# Substitutions in an antibody Fv against a HEAT repeat protein

The target was a HEAT repeat protein from Actinomycetota, possibly a single domain of it.

Target sequence: MPDDIENLVRRLVGGDSTVAPELLDLAKTDNSPILLVAAALVAGAPGDLLTRATASAATTRDRQLVAIATAHLDGDEDRLDGFVRDHLAEHPDNVLVAWIAAQHIDPQR

Starting Fv: VH: QVQLVQSGAEVKKPGASVKVSCKASGYTFTNPWINWVRQAPGQGLEWMGNINMFVGHTNYNEKFKNRVTMTRDTSTSTVYMELSSLRSEDTAVYYCARNEGRRAHYWGQGTLVTVSS VL: DIVMTQSPDSLAVSLGERATINCKSSQSVFVSTSQKNYLTWYQQKPGQPPKLLIYWADTRYSGVPDRFSGSGSGTDFTLTISSLQAEDVAVYYCQNLRYPPLTFGGGTKVEIK

Here is the predicted structure of the unmutated complex.
């Protein structure tokens, strides 16, 4: 992962919503799976981004990230919960996955 | 029992602004996307943009980009759509709706905005 | 922008007969990661907000009568009402959910013949 993409993802997760145009612009030409997933989450629609992320996914970690983003955009909360649990068991420091999961926590529970 | 309840009808003059609210009540979901859609009298549905309730990100239809602002207040589960520099062709019913393609799907009751001289 | 083209603009059908509404998108709305077409059908009666009928092109929303069905893939989609009832008189819209702007079709008005 390029350091620039990692920085944009950390800023997004940290609440800096101003990175959205940069993520979308970079995603036009860069096929990093984490960038493409982040761009899809910001766009609120899959477009071509998740298909490109699948094509460029080289590791189980990348494929899990795409599956998590897909379940999130599909609104499939049961599948999402399982995918997030399985992913974070092996990658507990994946801040983008934790950020996706936080968007589905019911504060009334 | 989940409802999206919108603010009441508005009458505005050309050049003014309008701010429509949309409050989720009865049950709080974590689904983050709220869409705004308008419908001019006798016309079809037109997507204006959306806002992520959780993080506040917005996506605007380019047609409205320079005139629309969407904001949210997470403490009251309310989103707002403000349209500025109003014209007579902005006369329409404005709807908020939860993101589509999910098991739960809700539309607000609509807010008529009338722009007349 | 993805263009959603509905046909016909209006349709008159006798009670109990089949109504067929077409929606064509200028780009594919099929998303391979989901294995779903990101296309949604709505019903709208006068003075009411739209109501969701079909999501993922072919899946009926909860409470929607089974006379409503959706089919198609990629760019070509069909909403079918197998036996038109009086309460089905409405305008029907398709919507793209794959590509922003999340555009609607122009609508198809269904009337009793």
């Amino acid at each position: 992962m390029p350091d620039d993409i990692e920085n944009l993802v950390r800023r997004l997760v940290g609440g800096d919503s101003t990175v959205a145009p940069e993520l979308l612009d970079l995603a036009k030409t860069d096929n990093s799976p984490i960038l493409l997933v982040a761009a899809a989450l910001v766009a609120g629609a899959p477009g071509d981004l998740l298909t490109r992320a699948t094509a460029s996914a080289a590791t189980t970690r990348d494929r899990q990230l795409v599956a998590i983003a897909t379940a999130h955009l599909d609104g499939d909360e049961d599948r999402l919960d399982g995918f997030v649990r399985d992913h974070l068991a092996e990658h507990p420091d994946n801040v983008l996955v934790a950020w996706i999961a936080a968007q589905h926590i019911d504060p009334q529970r | 029992q989940v409802q999206l309840v919108q603010s009441g009808a508005e009458v505005k003059k050309p050049g003014a602004s309008v701010k429509v609210s949309c409050k989720a009540s009865g049950y709080t979901f974590t689904n983050p996307w709220i869409n705004w859609v308008r419908q001019a009298p006798g016309q079809g549905l037109e997507w204006m943009g959306n806002i992520n309730m959780f993080v506040g990100h917005t996506n605007y239809n380019e047609k409205f980009k320079n005139r629309v602002t969407m904001t949210r207040d997470t403490s009251t589960s309310t989103v707002y759509m403000e349209l500025s520099s109003l014209r007579s062709e902005d006369t329409a019913v404005y709807y908020c709706a939860r993101n589509e393609g999910r098991r739960a799907h809700y539309w607000g009751q609509g807010t008529l905005v009338t722009v007349s001289s | 922008d993805i263009v959603m083209t509905q046909s016909p603009d209006s349709l008159a059908v006798s009670l109990g007969e089949r109504a067929t509404i077409n929606c064509k998108s200028s780009q594919s709305v099929f998303v391979s990661t989901s294995q779903k077409n990101y296309l949604t059908w709505y019903q709208q009666k006068p003075g009411q907000p739209p109501k969701l009928l079909i999501y993922w092109a072919d899946t009926r929303y909860s409470g929607v009568p089974d006379r409503f069905s959706g089919s198609g893939s990629g760019t070509d989609f069909t909403l079918t009402i197998s036996s038109l009832q009086a309460e089905d008189v409405a305008v029907y819209y398709c919507q793209n959910l794959r590509y922003p702007p999340l555009t609607f079709g122009g609508g198809t008005k269904v009337e009793i013949k």

The site comprised helices and adjoining loops. The heavy chain (HC) initially met target L12, V42–G44, D78 and W99–H104, while the light chain (LC) covered target A45–T51, T70 and D74. Numbering is sequential along each chain.

All structures and outcomes came from computational prediction, and none was measured in a laboratory. Each design was compared with the template, the best design up to that point.

## 1. HC T30L and LC T33L

HC T30L with LC T33L was a heavy loss for predicted binding. HC L30 still packed on target H104. LC L33 exchanged target L50 for V66 and lost threonine's hydrogen bond to target T70. Bonds from HC N52 to target Q103 and LC S32 to target T51 also disappeared, suggesting that one or both bulkier side chains disturbed the fit.

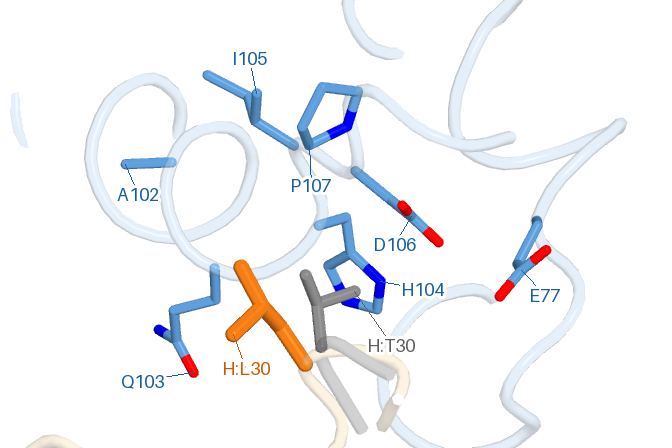
HC T30L near target Q103 and H104, with the old side chain gray, the new one orange and target residues blue. Here and below, any dashes link polar atoms that lie close in one sampled model; the discussion ignores those that don't recur across predictions.

## 2. HC F54Y and H57Y

The effect of HC F54Y and H57Y on predicted engagement was negligible. HC Y57 reached beyond histidine's partners, target L12 and S17, to D16, V19, V42 and W99, and hydrogen-bonded to the target backbone. HC Y54 lost phenylalanine's packing on target A102 and Q103, so the changes may have cancelled.

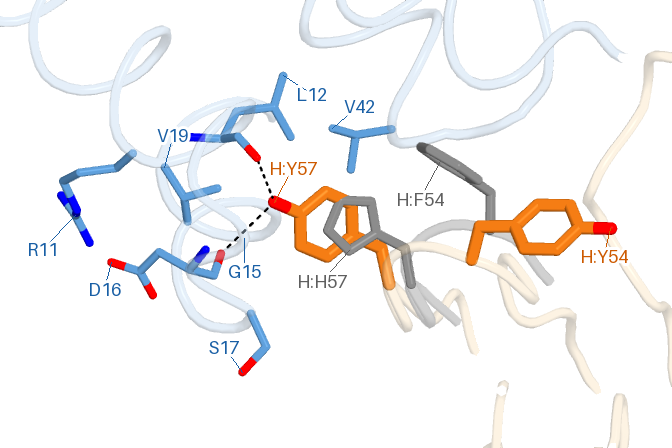
HC H57Y and F54Y, shown with target L12, D16, S17, V19 and V42.

## 3. LC V31L and Y99F

After LC V31L and Y99F, modelled binding moved neither up nor down. LC L31 kept the packing on target P46. LC F99 still lay against target G47 and D48 but had no hydroxyl to bond with D48, a loss that appeared tolerable with the ring in place.

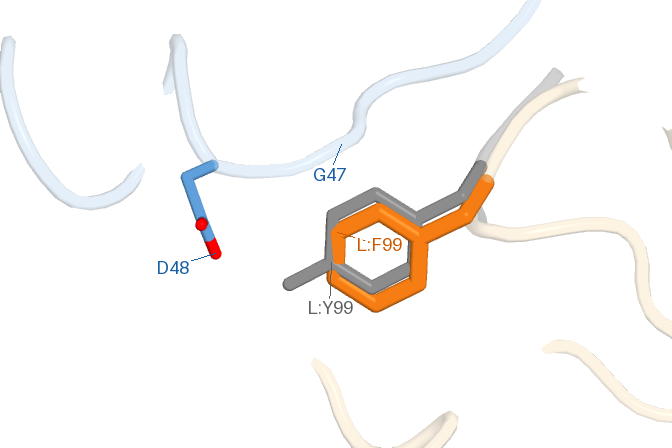
LC Y99F beside target G47 and D48.

## 4. HC T30A and F54N, LC T33I and Y38F

HC T30A and F54N with LC T33I and Y38F pushed predicted binding downward. Removing hydroxyls cost LC I33 the hydrogen bond to target T70 and LC F38 that to target D74. HC N54 only grazed the target, although HC A30 gained a backbone bond to target Q103. No single substitution could be blamed.

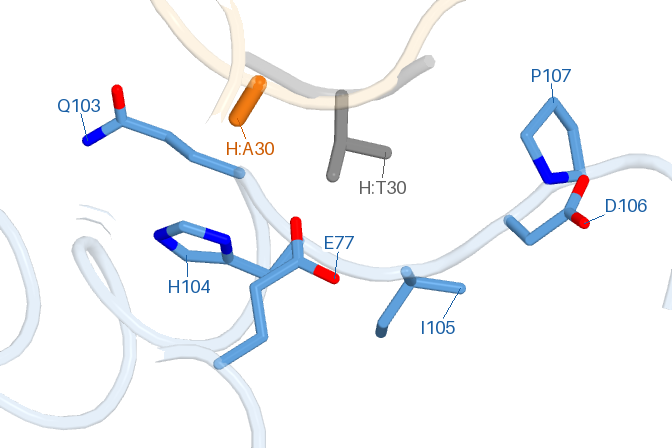
HC T30A near target Q103, H104 and I105.

## 5. HC V55F

With HC V55F, predicted binding improved. Valine had packed only on target W99, whereas phenylalanine reached both W99 and L12. The larger, aromatic side chain probably covered this hydrophobic patch more fully. This design became the template.

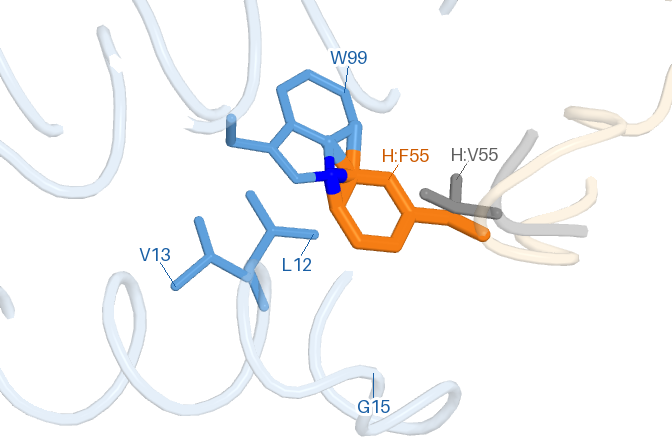
HC V55F with target L12 and W99.

## 6. HC H57T and LC S34Y

With HC H57T and LC S34Y, the Fv was predicted to hold the target less well. In the new template, HC H57 packed on target A20 and V42, which the shorter threonine scarcely reached. LC Y34 packed on target T70 and D74 but gave up serine's hydrogen bond to D74. Either loss could have contributed.

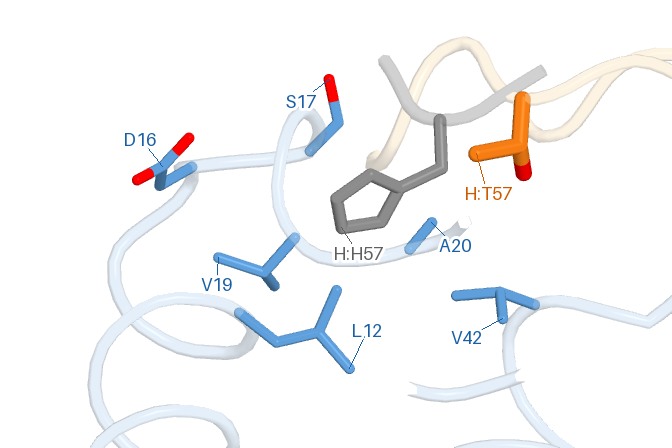
HC H57T near target A20 and V42.

## 7. HC T30G

HC T30G was neutral for predicted binding. Threonine had bonded to target H104 through its backbone, and glycine made a backbone bond to Q103 instead. The side chain therefore seemed dispensable.

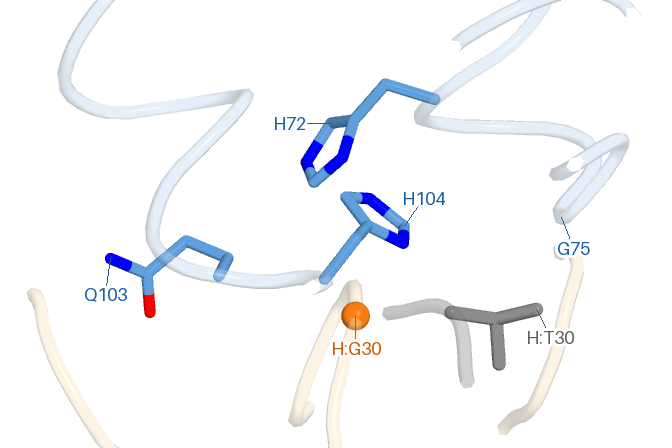
HC T30G beside target Q103 and H104.

## 8. HC Y27I and LC L97Y

HC Y27I and LC L97Y reduced predicted engagement. HC Y27 had no stable contact, and isoleucine merely brushed target P107. LC position 97 stayed at the fringe of target A45 and P46. These contacts did not explain the decline.

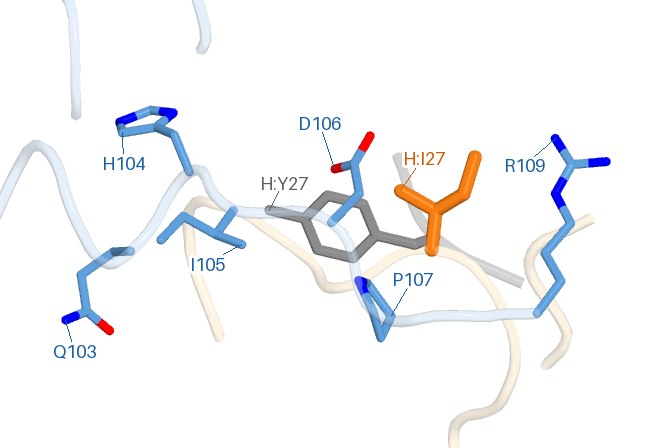
HC Y27I near target I105, D106 and P107.

## 9. HC N31D

After HC N31D, modelled binding moved downward. Neither side chain made a lasting target contact, but packing was lost between HC F54 and target Q103 and between LC V31 and target P46. The added charge may have acted indirectly, though the cause remained unclear.

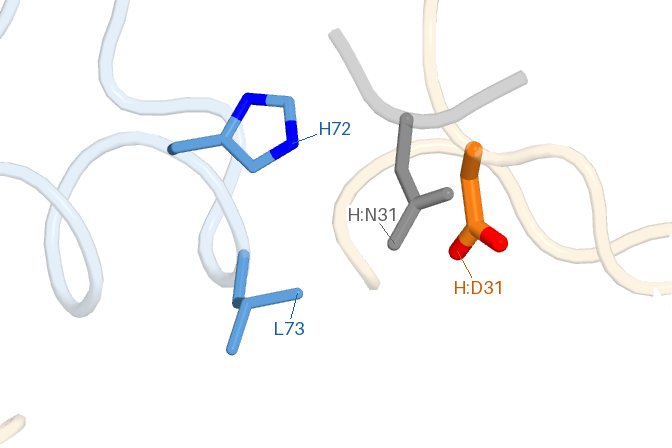
HC N31D with target H72 and L73.

## 10. LC T33N

LC T33N left predicted binding about where it was. Asparagine kept threonine's packing on target L50 and added hydrogen bonds to L50, T51 and T54. These brought no net benefit, perhaps because polar groups must shed water to form such bonds.

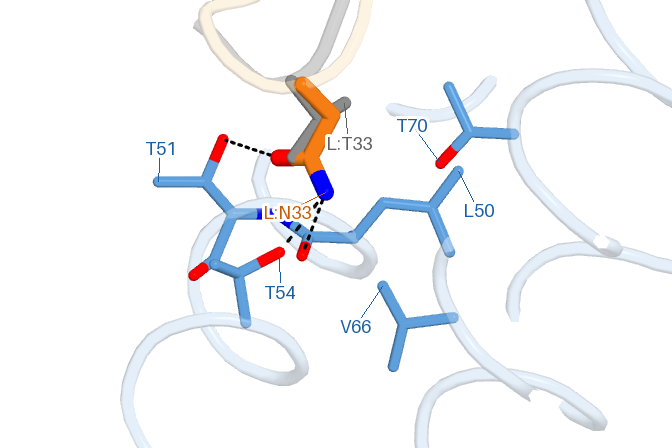
LC T33N among target L50, T51 and T54.

## 11. HC F55Y

With HC F55Y, predicted binding held steady. Tyrosine stayed on target W99 and exchanged L12 for Q103. An aromatic ring against W99 thus appeared to matter more than the L12 contact itself.

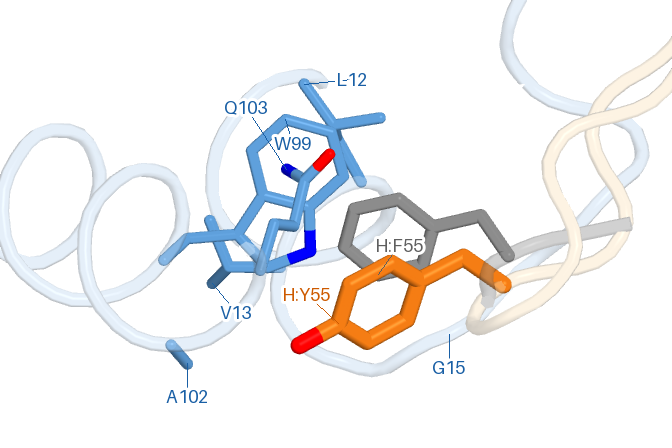
HC F55Y with target L12, W99 and Q103.

## 12. HC F29R, N31D, W33I and E100K

With HC F29R, N31D, W33I and E100K, the Fv was predicted to grip the target better. HC R29 hydrogen-bonded to target Q103, replacing phenylalanine's packing on G75 and E77. HC I33 touched only target G44, where tryptophan had covered V42–G44. This may have made room for HC N52, which gained bonds to the backbone of target L41 and V42. HC Y27 also bonded to the backbone of target I105.

HC D31 and K100 made no stable contacts, although the net gain in positive charge may have suited this acidic target. All four substitutions entered the template, including N31D, which had been unfavorable alone.

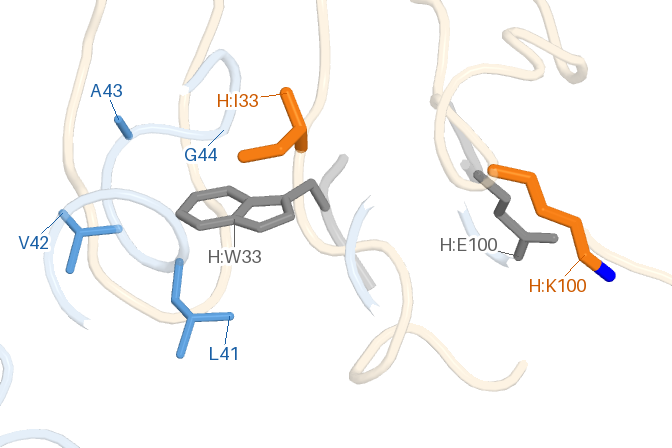
HC W33I and E100K, shown with target L41, V42, A43 and G44.

## 13. HC R29Y

HC R29Y was a loss for predicted binding. Tyrosine packed on and hydrogen-bonded to target E77 and H104, but arginine's bond to Q103 disappeared, as did that from HC Y27 to the target Q103 backbone. The ring may have shifted the loop or been a poorer match than a cation for the acidic surroundings.

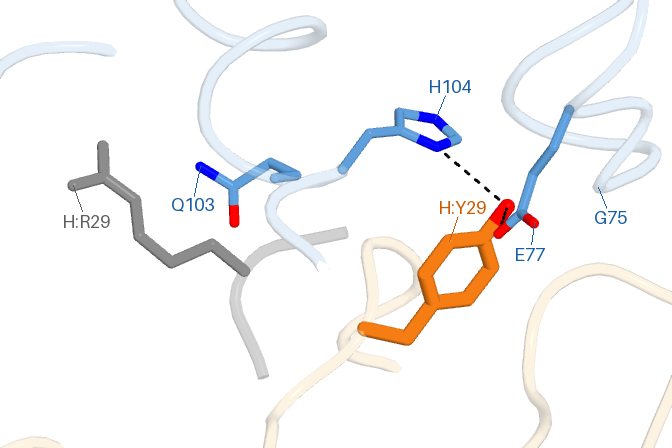
HC R29Y with target E77, Q103 and H104, the old binder overlaid on the new pose.

## 14. HC N52R and LC Y99S

HC N52R and LC Y99S lowered predicted engagement. HC R52 preserved the bonds to the backbone of target L41 and V42, but HC Y27 and R29 lost their hydrogen bonds to the target. LC S99 gave up both the packing on target G47 and D48 and the bond to D48. Since phenylalanine had been tolerated there, removing the ring was a plausible, though not isolated, cause.

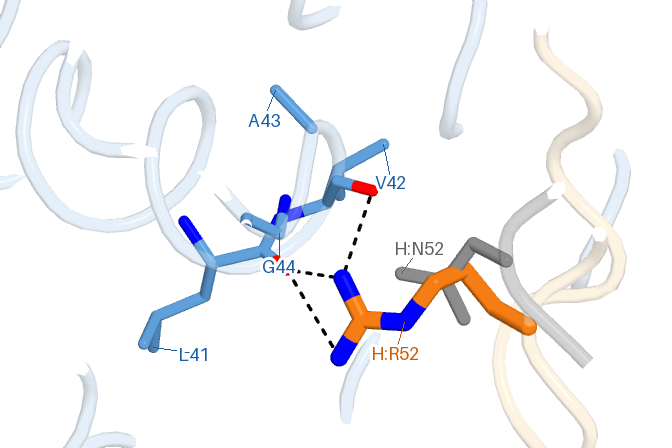
HC N52R beside target L41 and V42.

## 15. HC F54N and LC T33V

After HC F54N and LC T33V, modelled binding moved upward. HC N54 packed on target W99 as phenylalanine had. LC V33 kept target L50 and added T70, suggesting that a methyl in place of the hydroxyl suited this spot. Their contributions were not separated, and both were carried into the template.

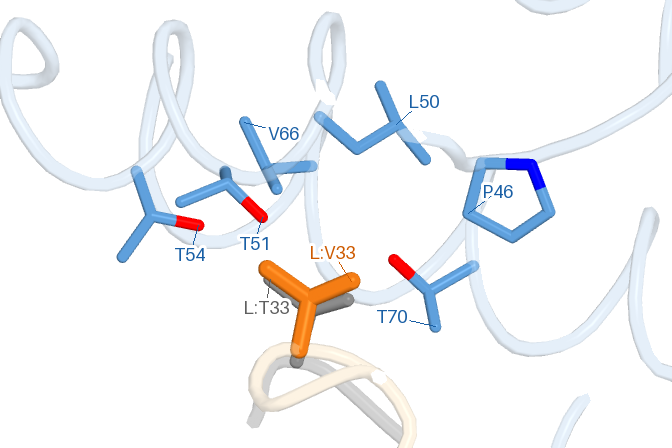
LC T33V with target L50 and T70.

## 16. HC T30G and LC L102Y

HC T30G and LC L102Y did not appreciably shift predicted binding. HC G30 replaced packing on target Q103 and H104 with a backbone bond to Q103. LC Y102 just skimmed target A45, where leucine had no stable contact. LC R98 lost its salt bridge to target D48 without evident net cost.

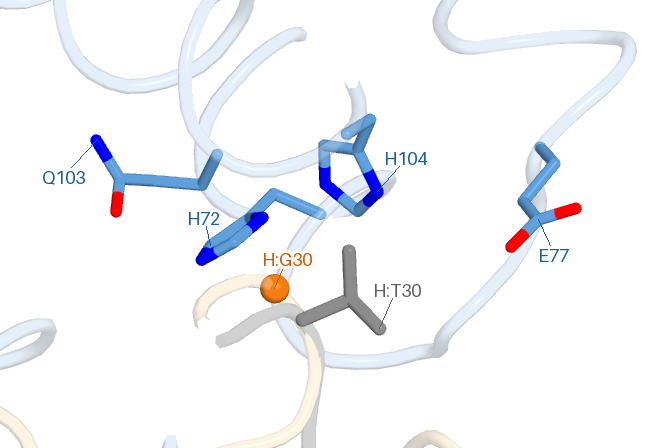
HC T30G near target Q103 and H104.

## 17. HC R29T, N52K and R103Y, LC S34Y

With HC R29T, N52K and R103Y and LC S34Y, predicted binding weakened sharply. The variant could not be placed reliably on the target, so its contacts were unknown. In the template, HC R29 only grazed target Q103, but HC N52 bonded to the target L41 and V42 backbone, HC R103 paired with target E77, and LC S34 bonded to target D74. Replacing several polar anchors at once was probably too disruptive.

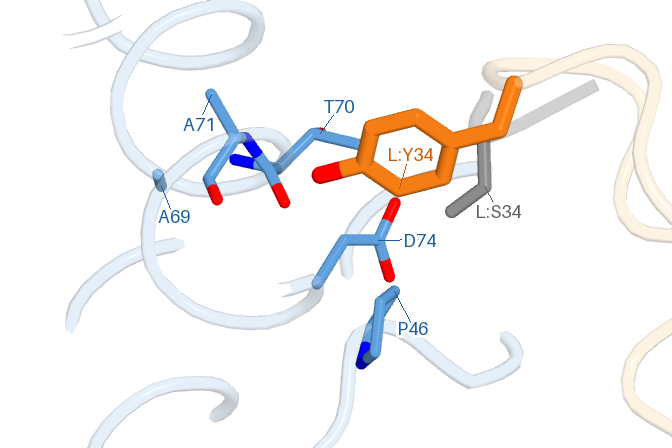
LC S34Y near target T70 and D74, the variant overlaid on the template's pose.

## Final design and target preferences

Design 15 was the best overall, carrying HC F29R, N31D, W33I, F54N, V55F and E100K and LC T33V. Its predicted binding was far better than that of the starting Fv, and its interface was modelled with confidence.

Final Fv: VH: QVQLVQSGAEVKKPGASVKVSCKASGYTRTDPIINWVRQAPGQGLEWMGNINMNFGHTNYNEKFKNRVTMTRDTSTSTVYMELSSLRSEDTAVYYCARNKGRRAHYWGQGTLVTVSS VL: DIVMTQSPDSLAVSLGERATINCKSSQSVFVSVSQKNYLTWYQQKPGQPPKLLIYWADTRYSGVPDRFSGSGSGTDFTLTISSLQAEDVAVYYCQNLRYPPLTFGGGTKVEIK

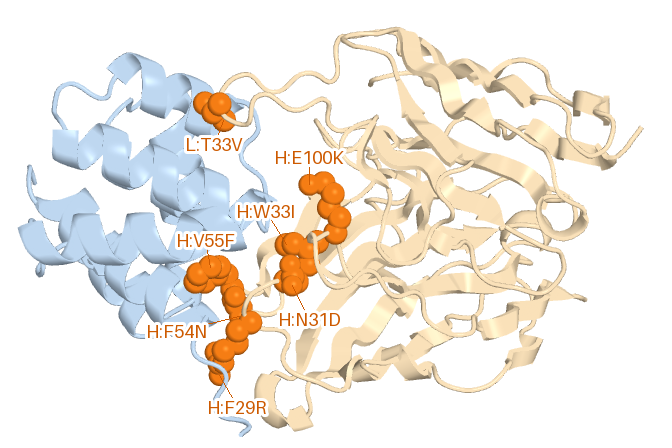
The final complex, with the target pale blue, the binder pale orange and side chains that differ from the start as orange spheres.

The predictions favored an aromatic residue at HC 55 against target W99, the only gain traced to a single substitution. In the final model, HC F55 also covered target L12, L41 and V42, with HC H57 packing alongside. HC Y27 and N52 supplied hydrogen bonds to the target backbone.

The target's acidic residues were met by cations and hydrogen-bond donors: HC R102 at target D78, HC R103 at E77, LC R98 and Y99 at D48, and LC S34 and Y38 at D74. Arginine was preferred to tyrosine at HC 29. Compact residues suited LC 33, and HC 30 tolerated glycine.

The predictions disfavored designs with leucine at both HC 30 and LC 33, tyrosine at LC 34, small side chains at HC 57 or LC 99, or several polar anchors replaced together, although these changes were tested only in combination. Additional contacts alone did not ensure better predicted binding.